Biochemist: The site on mL53, a protein of the vertebrate mitochondrial large ribosomal subunit, sets hydrophobic side chains among lysines, arginine and acidic residues, along a strand and a neighboring helix. How does a binder cover the greasy parts while accommodating the charges? We have a 69-residue minibinder to start from.

Target: MAAPKALINLKAVKEIAVQFCPFLRNVRATREFLARVNVERVRKTNYACVLRTDVRHDGSAPCVTVSFNDDEKLVMKSERLLCEEMLSAVQKLCQQKEPPSDTKK

Starting binder: MDAEELIEKLEDFLKHYFDYEFEAIIEEDHSKVFLKLGKDYYLFAIEDIEEIEEEIEERAEELEEEENN

Predicted complex (target, then binder):
């Protein structure tokens, strides 16, 4: 909670699929999420994690799907969500599925 | 329809399915739901409940097939 902005750790994540149509105004959070996970300091936590981008031209609503190594999935209907809300959900699940290194939270 | 009514509607819908739990974050200007159903998690704005219900119906049919096998 009061910790500094935490680094997203992808060790438990197998794939992140980001789908959006770039012509829509309601994809800002989705594009921001993609940018936040596609930086070296996040990607280096798990280079085996596949980042897929599905750019549509049909006006379909944006969606972010995170597939975990234990075969569970997180599906986020990102049209009406904030980027920070999506990152928090991913981080929460990643922490639950990752072997803990310490407990300083 | 206010956020509490939408959450009640979602809960009534989910009563038809096994093994679910959800956390509702209710705020004045926007509300979200974090839902776990079997192996799947969903994060969505409360306004998207009907879209999620359709997706859940498809997955529930898959889950029932697994139980019957």
């Amino acid at each position: 909670m009061a910790a500094p902005k935490a680094l997203i750790n992808l060790k438990a994540v197998k794939e992140i699929a980001v789908q959006f149509c770039p012509f829509l105004r309601n994809v800002r959070a989705t594009r921001e999420f993609l940018a936040r996970v596609n930086v070296e300091r996040v990607r280096k936590t798990n280079y085996a994690c596949v980042l897929r981008t599905d750019v549509r031209h049909d006006g379909s609503a944006p969606c972010v799907t995170v597939s975990f190594n234990d075969d569970e999935k997180l599906v986020m209907k990102s049209e009406r969500l904030l980027c920070e809300e999506m990152l928090s959900a991913v981080q929460k699940l990643c922490q639950q599925k990752e072997p803990p290194s310490d407990t300083k939270k | 329809m206010d956020a509490e009514e939408l959450i009640e509607k979602l809960e009534d819908f989910l009563k038809h399915y096994f093994d679910y739990e959800f956390e509702a974050i209710i705020e004045e200007d926007h509300s979200k739901v974090f839902l776990k159903l079997g192996k799947d998690y969903y994060l969505f704005a409360i306004e998207d409940i009907e879209e999620i219900e359709e997706e859940i119906e498809e997955r529930a049919e898959e889950l029932e097939e697994e139980e019957n096998n």

Structural biologist: All structures and binding effects here are computed estimates, untested by experiment. The binder's third strand pairs with the target's through backbone hydrogen bonds, from binder Y41 and L43 to target K73, V75 and K77. Each trial edits the parent sequence, meaning the best design so far.

Biochemist: What happens with Y42F and F44Q, both in that third strand?

Structural biologist: The pair scores below the parent sequence. F42 still rests on target V75 and Q44 on target K77, but binder I52 leaves K77, and binder K39 loses its backbone hydrogen bond to target K73. Glutamine may support the packing around K77 less well than a ring, though the edits aren't separated.

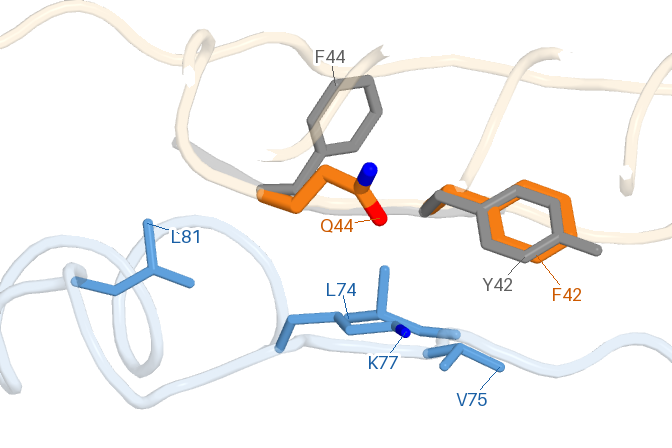
Y42F and F44Q near target V75 and K77, with old side chains gray, new ones orange and target residues blue. Dashes in these pictures mark polar contacts in a single prediction; the discussion ignores those that don't recur across predictions.

Biochemist: And F44Q with Y41D, in the same strand?

Structural biologist: That scores far below the parent sequence, with no reliable docked structure. Y41 had covered target E72, L74 and L93 and hydrogen-bonded to E72. Aspartate would plausibly uncover the leucines and bring a negative charge near E72, but F44Q may contribute too.

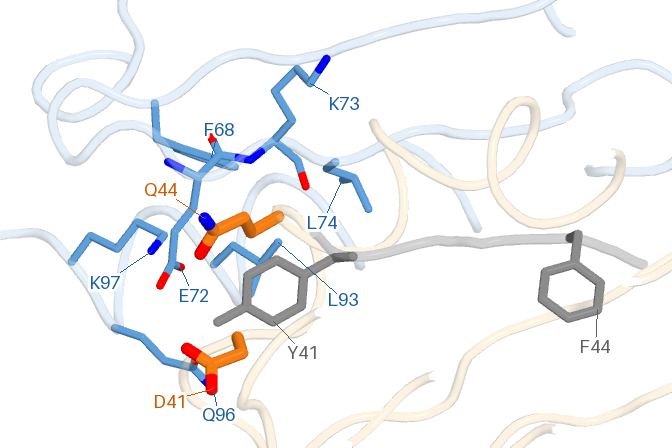
Y41D and F44Q laid onto the earlier design's pose, near target E72, L74 and L93.

Biochemist: How about D40Y in the third strand, with D48Q in the following loop?

Structural biologist: They score below the parent sequence. Y40 leans on target K73, which the aspartate only grazed. Q48 gives up the salt bridge to target R80, although binder E47 forms one instead. Binder I52 and E55 both lose target K77, which may outweigh the added packing.

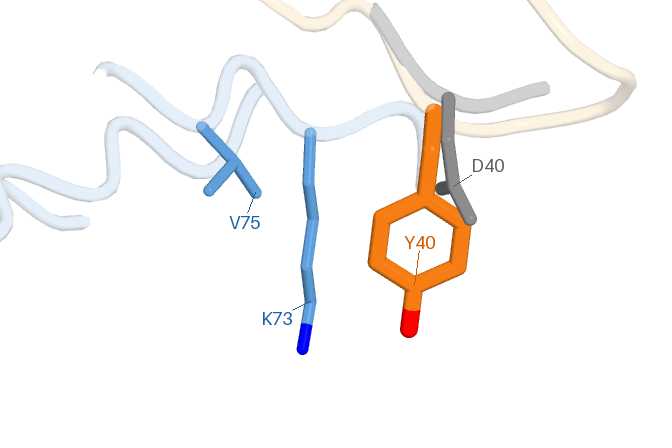
D40Y beside target K73 and V75.

Biochemist: What does K32R do in the second strand?

Structural biologist: It scores about level with the parent sequence. Arginine keeps lysine's packing and salt bridge with target E85, so either long, positive side chain seems to serve.

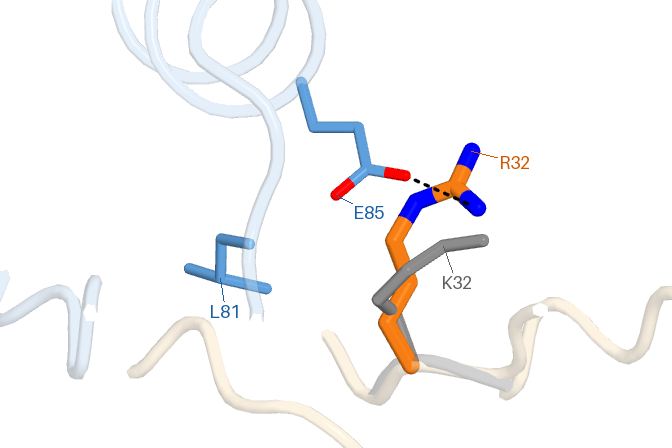
K32R with target L81 and E85.

Biochemist: Take A45V, at the end of the third strand, and E47A in the loop beyond.

Structural biologist: The score hardly moves. Both original residues lay against target R80; now V45 just brushes target L81 and A47 has no lasting contact. That packing on R80 appears dispensable, perhaps because binder D48 still supplies a salt bridge.

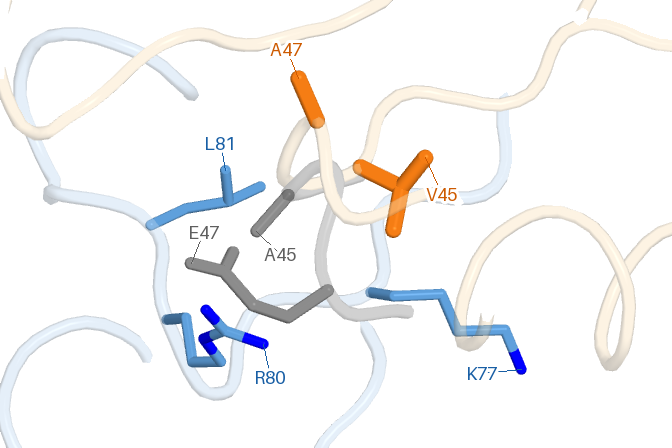
A45V and E47A near target R80 and L81.

Biochemist: What of E51Y and E55N, in the binder's second helix?

Structural biologist: Together they score much like the parent sequence. Position 51 only skims target K77 with either side chain, while N55 replaces the salt bridge to K77 with a hydrogen bond. Other hydrogen bonds come and go, but a neutral polar partner seems adequate for this lysine.

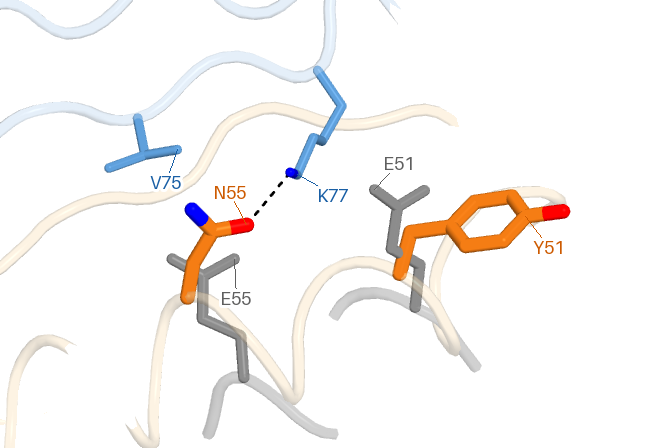
E51Y and E55N near target V75 and K77.

Biochemist: Back in the third strand, how do Y41W and Y42R fare?

Structural biologist: This variant scores below the parent sequence. W41 keeps the backbone pairing and covers target L74 and L93, but loses tyrosine's packing and hydrogen bond with target E72. R42 still lies on target V75, though its charge may sit poorly between target K73 and K77. Several polar contacts elsewhere disappear, and either edit could be responsible.

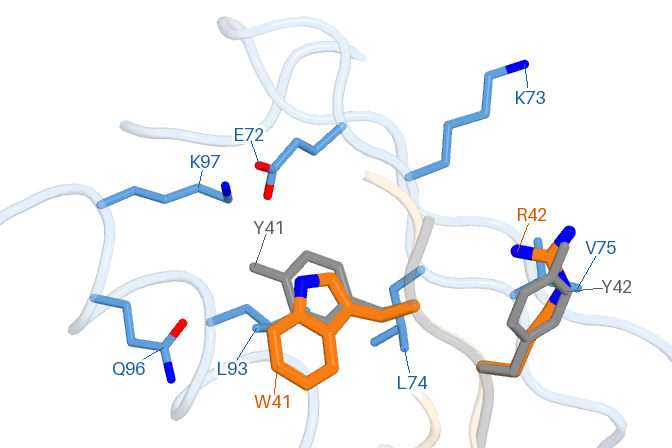
Y41W and Y42R with target E72, L74, V75 and L93.

Biochemist: And F44W alone, in that strand?

Structural biologist: It comes in below the parent sequence. Tryptophan packs against target K77 as phenylalanine did, yet binder I52 loses its packing there and binder E55 its salt bridge. I infer that the larger ring disturbs how the binder's helix meets the lysine.

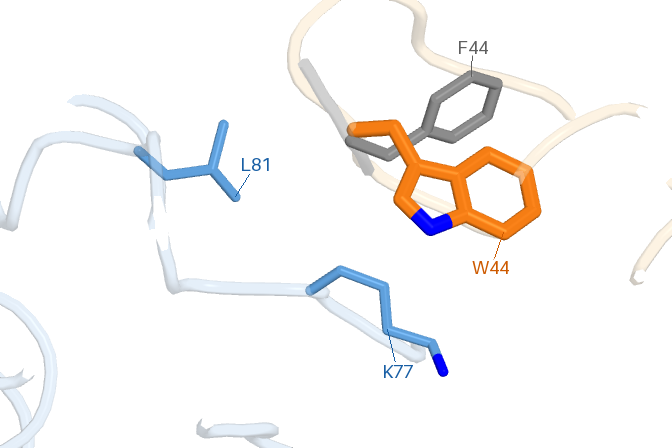
F44W beside target K77 and L81.

Biochemist: What about Y42M, two residues earlier?

Structural biologist: The result is roughly a tie with the parent sequence. Methionine trades tyrosine's packing on target V75 for glancing contacts with L74, V75 and K77, while binder D48 gains packing on target R80. An aromatic ring apparently isn't required at 42.

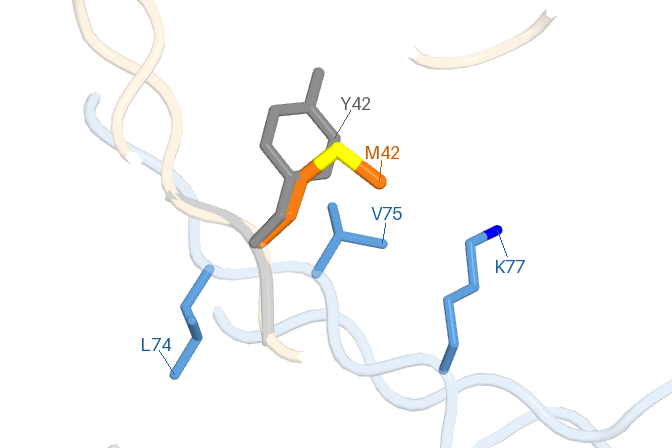
Y42M near target L74, V75 and K77.

Biochemist: In the first strand, what does E23Q do?

Structural biologist: It scores about the same as the parent sequence. The salt bridge to target K92 dwindles to a faint touch. That ion pair seems to add little, as is common where water competes for both charges.

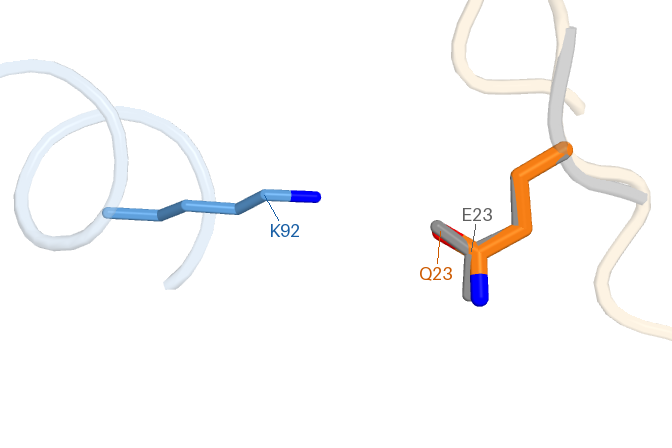
E23Q opposite target K92.

Biochemist: And E55D, in the second helix?

Structural biologist: Its score is essentially unchanged. The shorter acid still forms the salt bridge to target K77. Hydrogen bonds shift elsewhere, including the loss of binder Y41's bond to target E72, without evident net cost. Position 55 seems to accept several polar side chains.

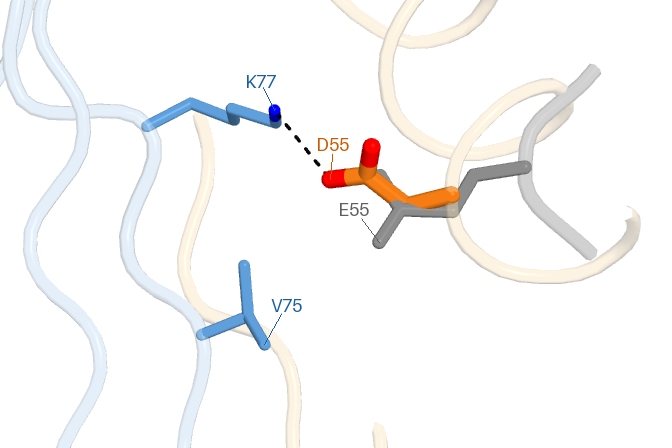
E55D with target V75 and K77.

Biochemist: Suppose E23M in the first strand accompanies F34I in the second.

Structural biologist: That combination scores below the parent sequence. M23 abandons target K92 and scarcely reaches Q96. F34 covered target K92 and L93, whereas the smaller I34 packs against A89 instead. Binder L43 also loses its backbone hydrogen bond to target K77. Since E23Q shed the salt bridge harmlessly, I suspect F34I, although it isn't isolated.

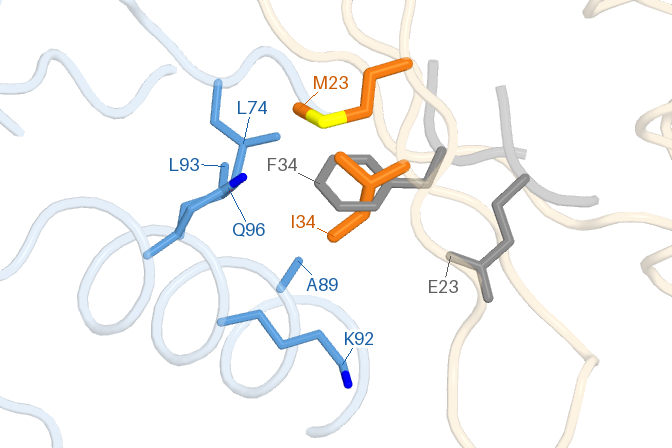
E23M and F34I near target A89, K92, L93 and Q96.

Biochemist: How does L43W do, in the middle of the third strand?

Structural biologist: It scores on a par with the parent sequence. Tryptophan preserves the backbone pairing and the packing on target M76 and L81. It exchanges target M86 for E85 and A89, and hydrogen-bonds to E85's backbone, while binder E23 and F34 lose target K92. There seems to be room for a larger hydrophobic group, without a net benefit.

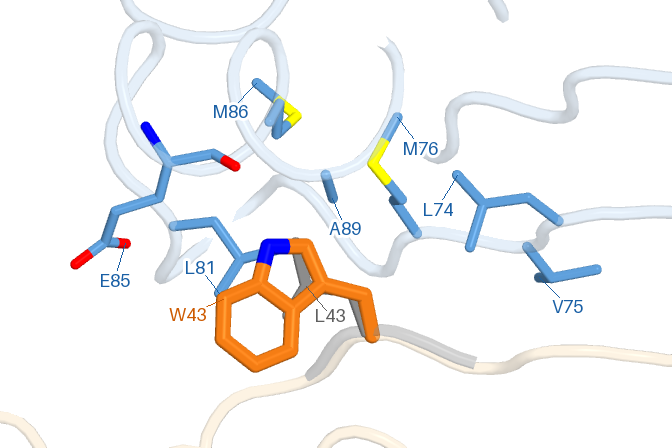
L43W among target M76, L81, E85, M86 and A89.

Biochemist: What comes of Y41R in that strand, with E51S in the second helix?

Structural biologist: They score close to the parent sequence. R41 retains the backbone pairing, lays its hydrocarbon stretch over target L74 and L93, and forms a salt bridge with target E72, though it approaches the positive K97. S51 loses a marginal contact with target K77, and binder F34 leaves target K92 and L93. Arginine plausibly reproduces tyrosine's combination of a nonpolar body and a tip that suits E72.

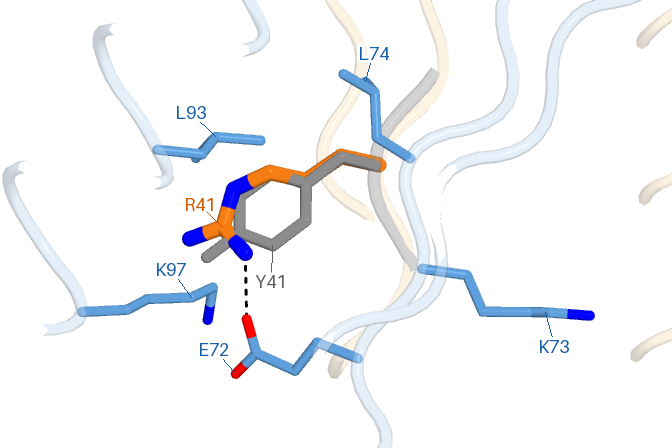
Y41R with target E72, L74, L93 and K97.

Biochemist: What about D19P in a loop, with D40V in the third strand?

Structural biologist: This pair scores above the parent sequence and is carried forward. Position 19 has no persistent target contact before or after. V40 packs on target V75, where aspartate only grazed K73. Binder K36 gains a salt bridge to target E72 and binder D48 packs on target R80, though D48 nears target E79 and contacts with target K92 and E85 are lost. Valine's branched, nonpolar side chain suits both a strand and V75, but proline might help by stiffening its loop, so neither gets sole credit.

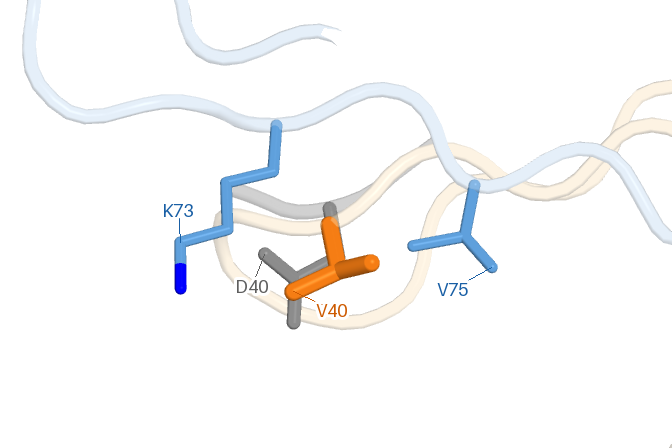
D40V beside target K73 and V75.

Biochemist: With those in the parent sequence, what does F44Y do in the third strand?

Structural biologist: It scores below the new parent sequence. Tyrosine still contacts target K77, but binder I52 again loses that lysine. Even an added hydroxyl seems to upset this packing, echoing the glutamine and tryptophan variants.

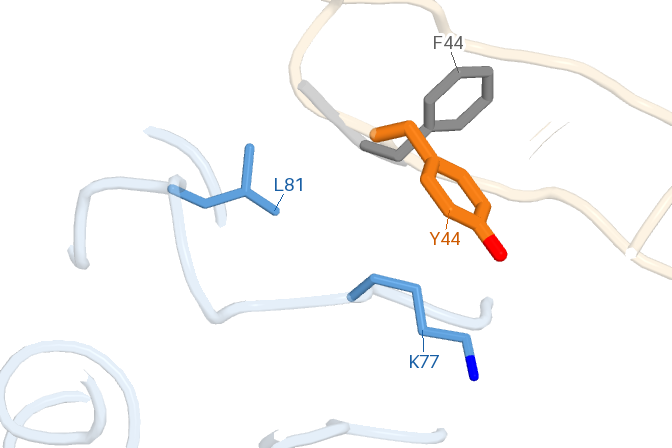
F44Y next to target K77 and L81.

Biochemist: And Y42W in that strand, with E64A far along the second helix?

Structural biologist: The score falls below that of the parent sequence. W42 keeps tyrosine's contact with target V75 and extends to K77, while position 64 stays clear of the target. The contacts don't explain the decline.

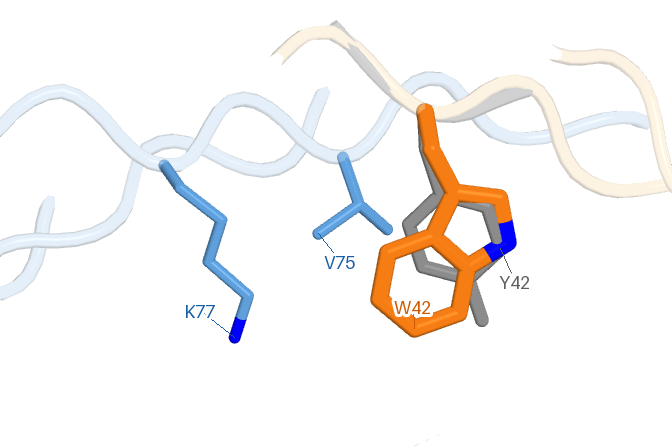
Y42W with target V75 and K77.

Biochemist: What if Y42W is paired with E51I, also in the second helix?

Structural biologist: That too scores below the parent sequence. W42 sits on target V75 as tyrosine did. I51 makes no stable contact, removing a close approach between like charges at target E79, while binder E47 loses its packing on target R80. Tryptophan is common to both trials, so its bulk may be unwelcome, though it never appears alone.

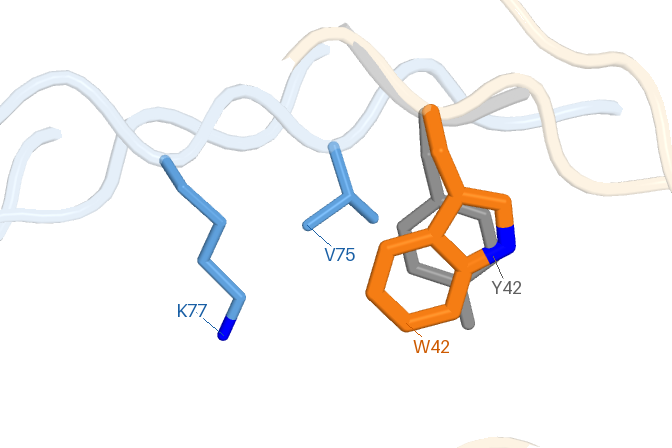
Y42W against target V75 and K77.

Biochemist: What does E27K do, in the loop after the first strand?

Structural biologist: It scores above the parent sequence and is kept. The glutamate had no regular target contact, whereas lysine forms a salt bridge with target E85, which binder K32 also engages. Reversing the charge probably improves the electrostatic match to this part of the target's helix.

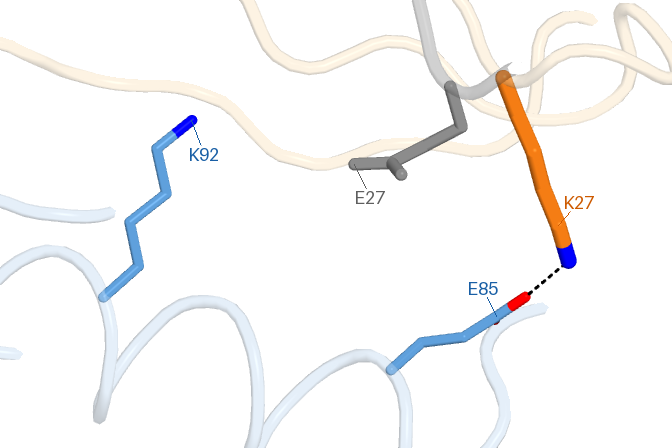
E27K with target E85 and K92.

Biochemist: Which design comes out best overall, and what does this target want?

Structural biologist: The best carries D19P, E27K and D40V. It scores above the starting design, with a confidently predicted interface.

Final binder: MDAEELIEKLEDFLKHYFPYEFEAIIKEDHSKVFLKLGKVYYLFAIEDIEEIEEEIEERAEELEEEENN

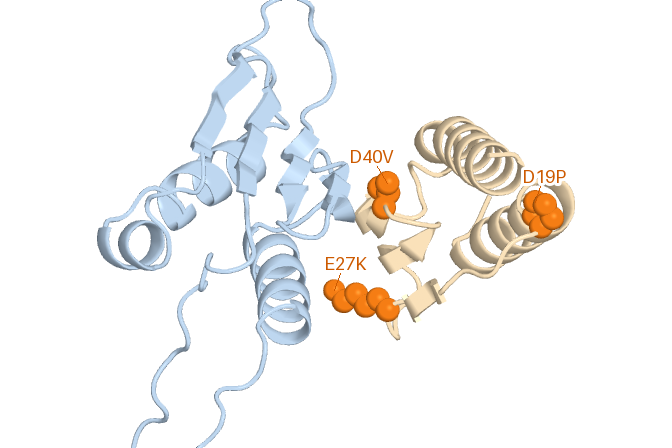
The final complex, with the target pale blue, the binder pale orange and side chains that differ from the start as orange spheres.

Structural biologist: The predictions favor an intact strand pairing through binder positions 41 and 43, with nonpolar cover beside it. Position 41 suits tyrosine, or apparently arginine, covering target L74 and L93 while meeting E72. Position 43 takes leucine or tryptophan over target M76 and L81. Phenylalanine is preferred at 44, alongside binder I52 on target K77, and probably at 34, near target L93. Against target V75, the best design uses valine at 40 and tyrosine at 42, where methionine is also tolerated.

Around that core, the predictions favor positive side chains at binder 27 and 32 for target E85, and accept a polar residue at 55 for target K77. The best design also keeps acids at 47 and 48 near target R80. They argue against replacing F44 and, less certainly because those edits came in pairs, against aspartate or tryptophan at 41, arginine or tryptophan at 42, isoleucine at 34, and tyrosine at 40 together with glutamine at 48.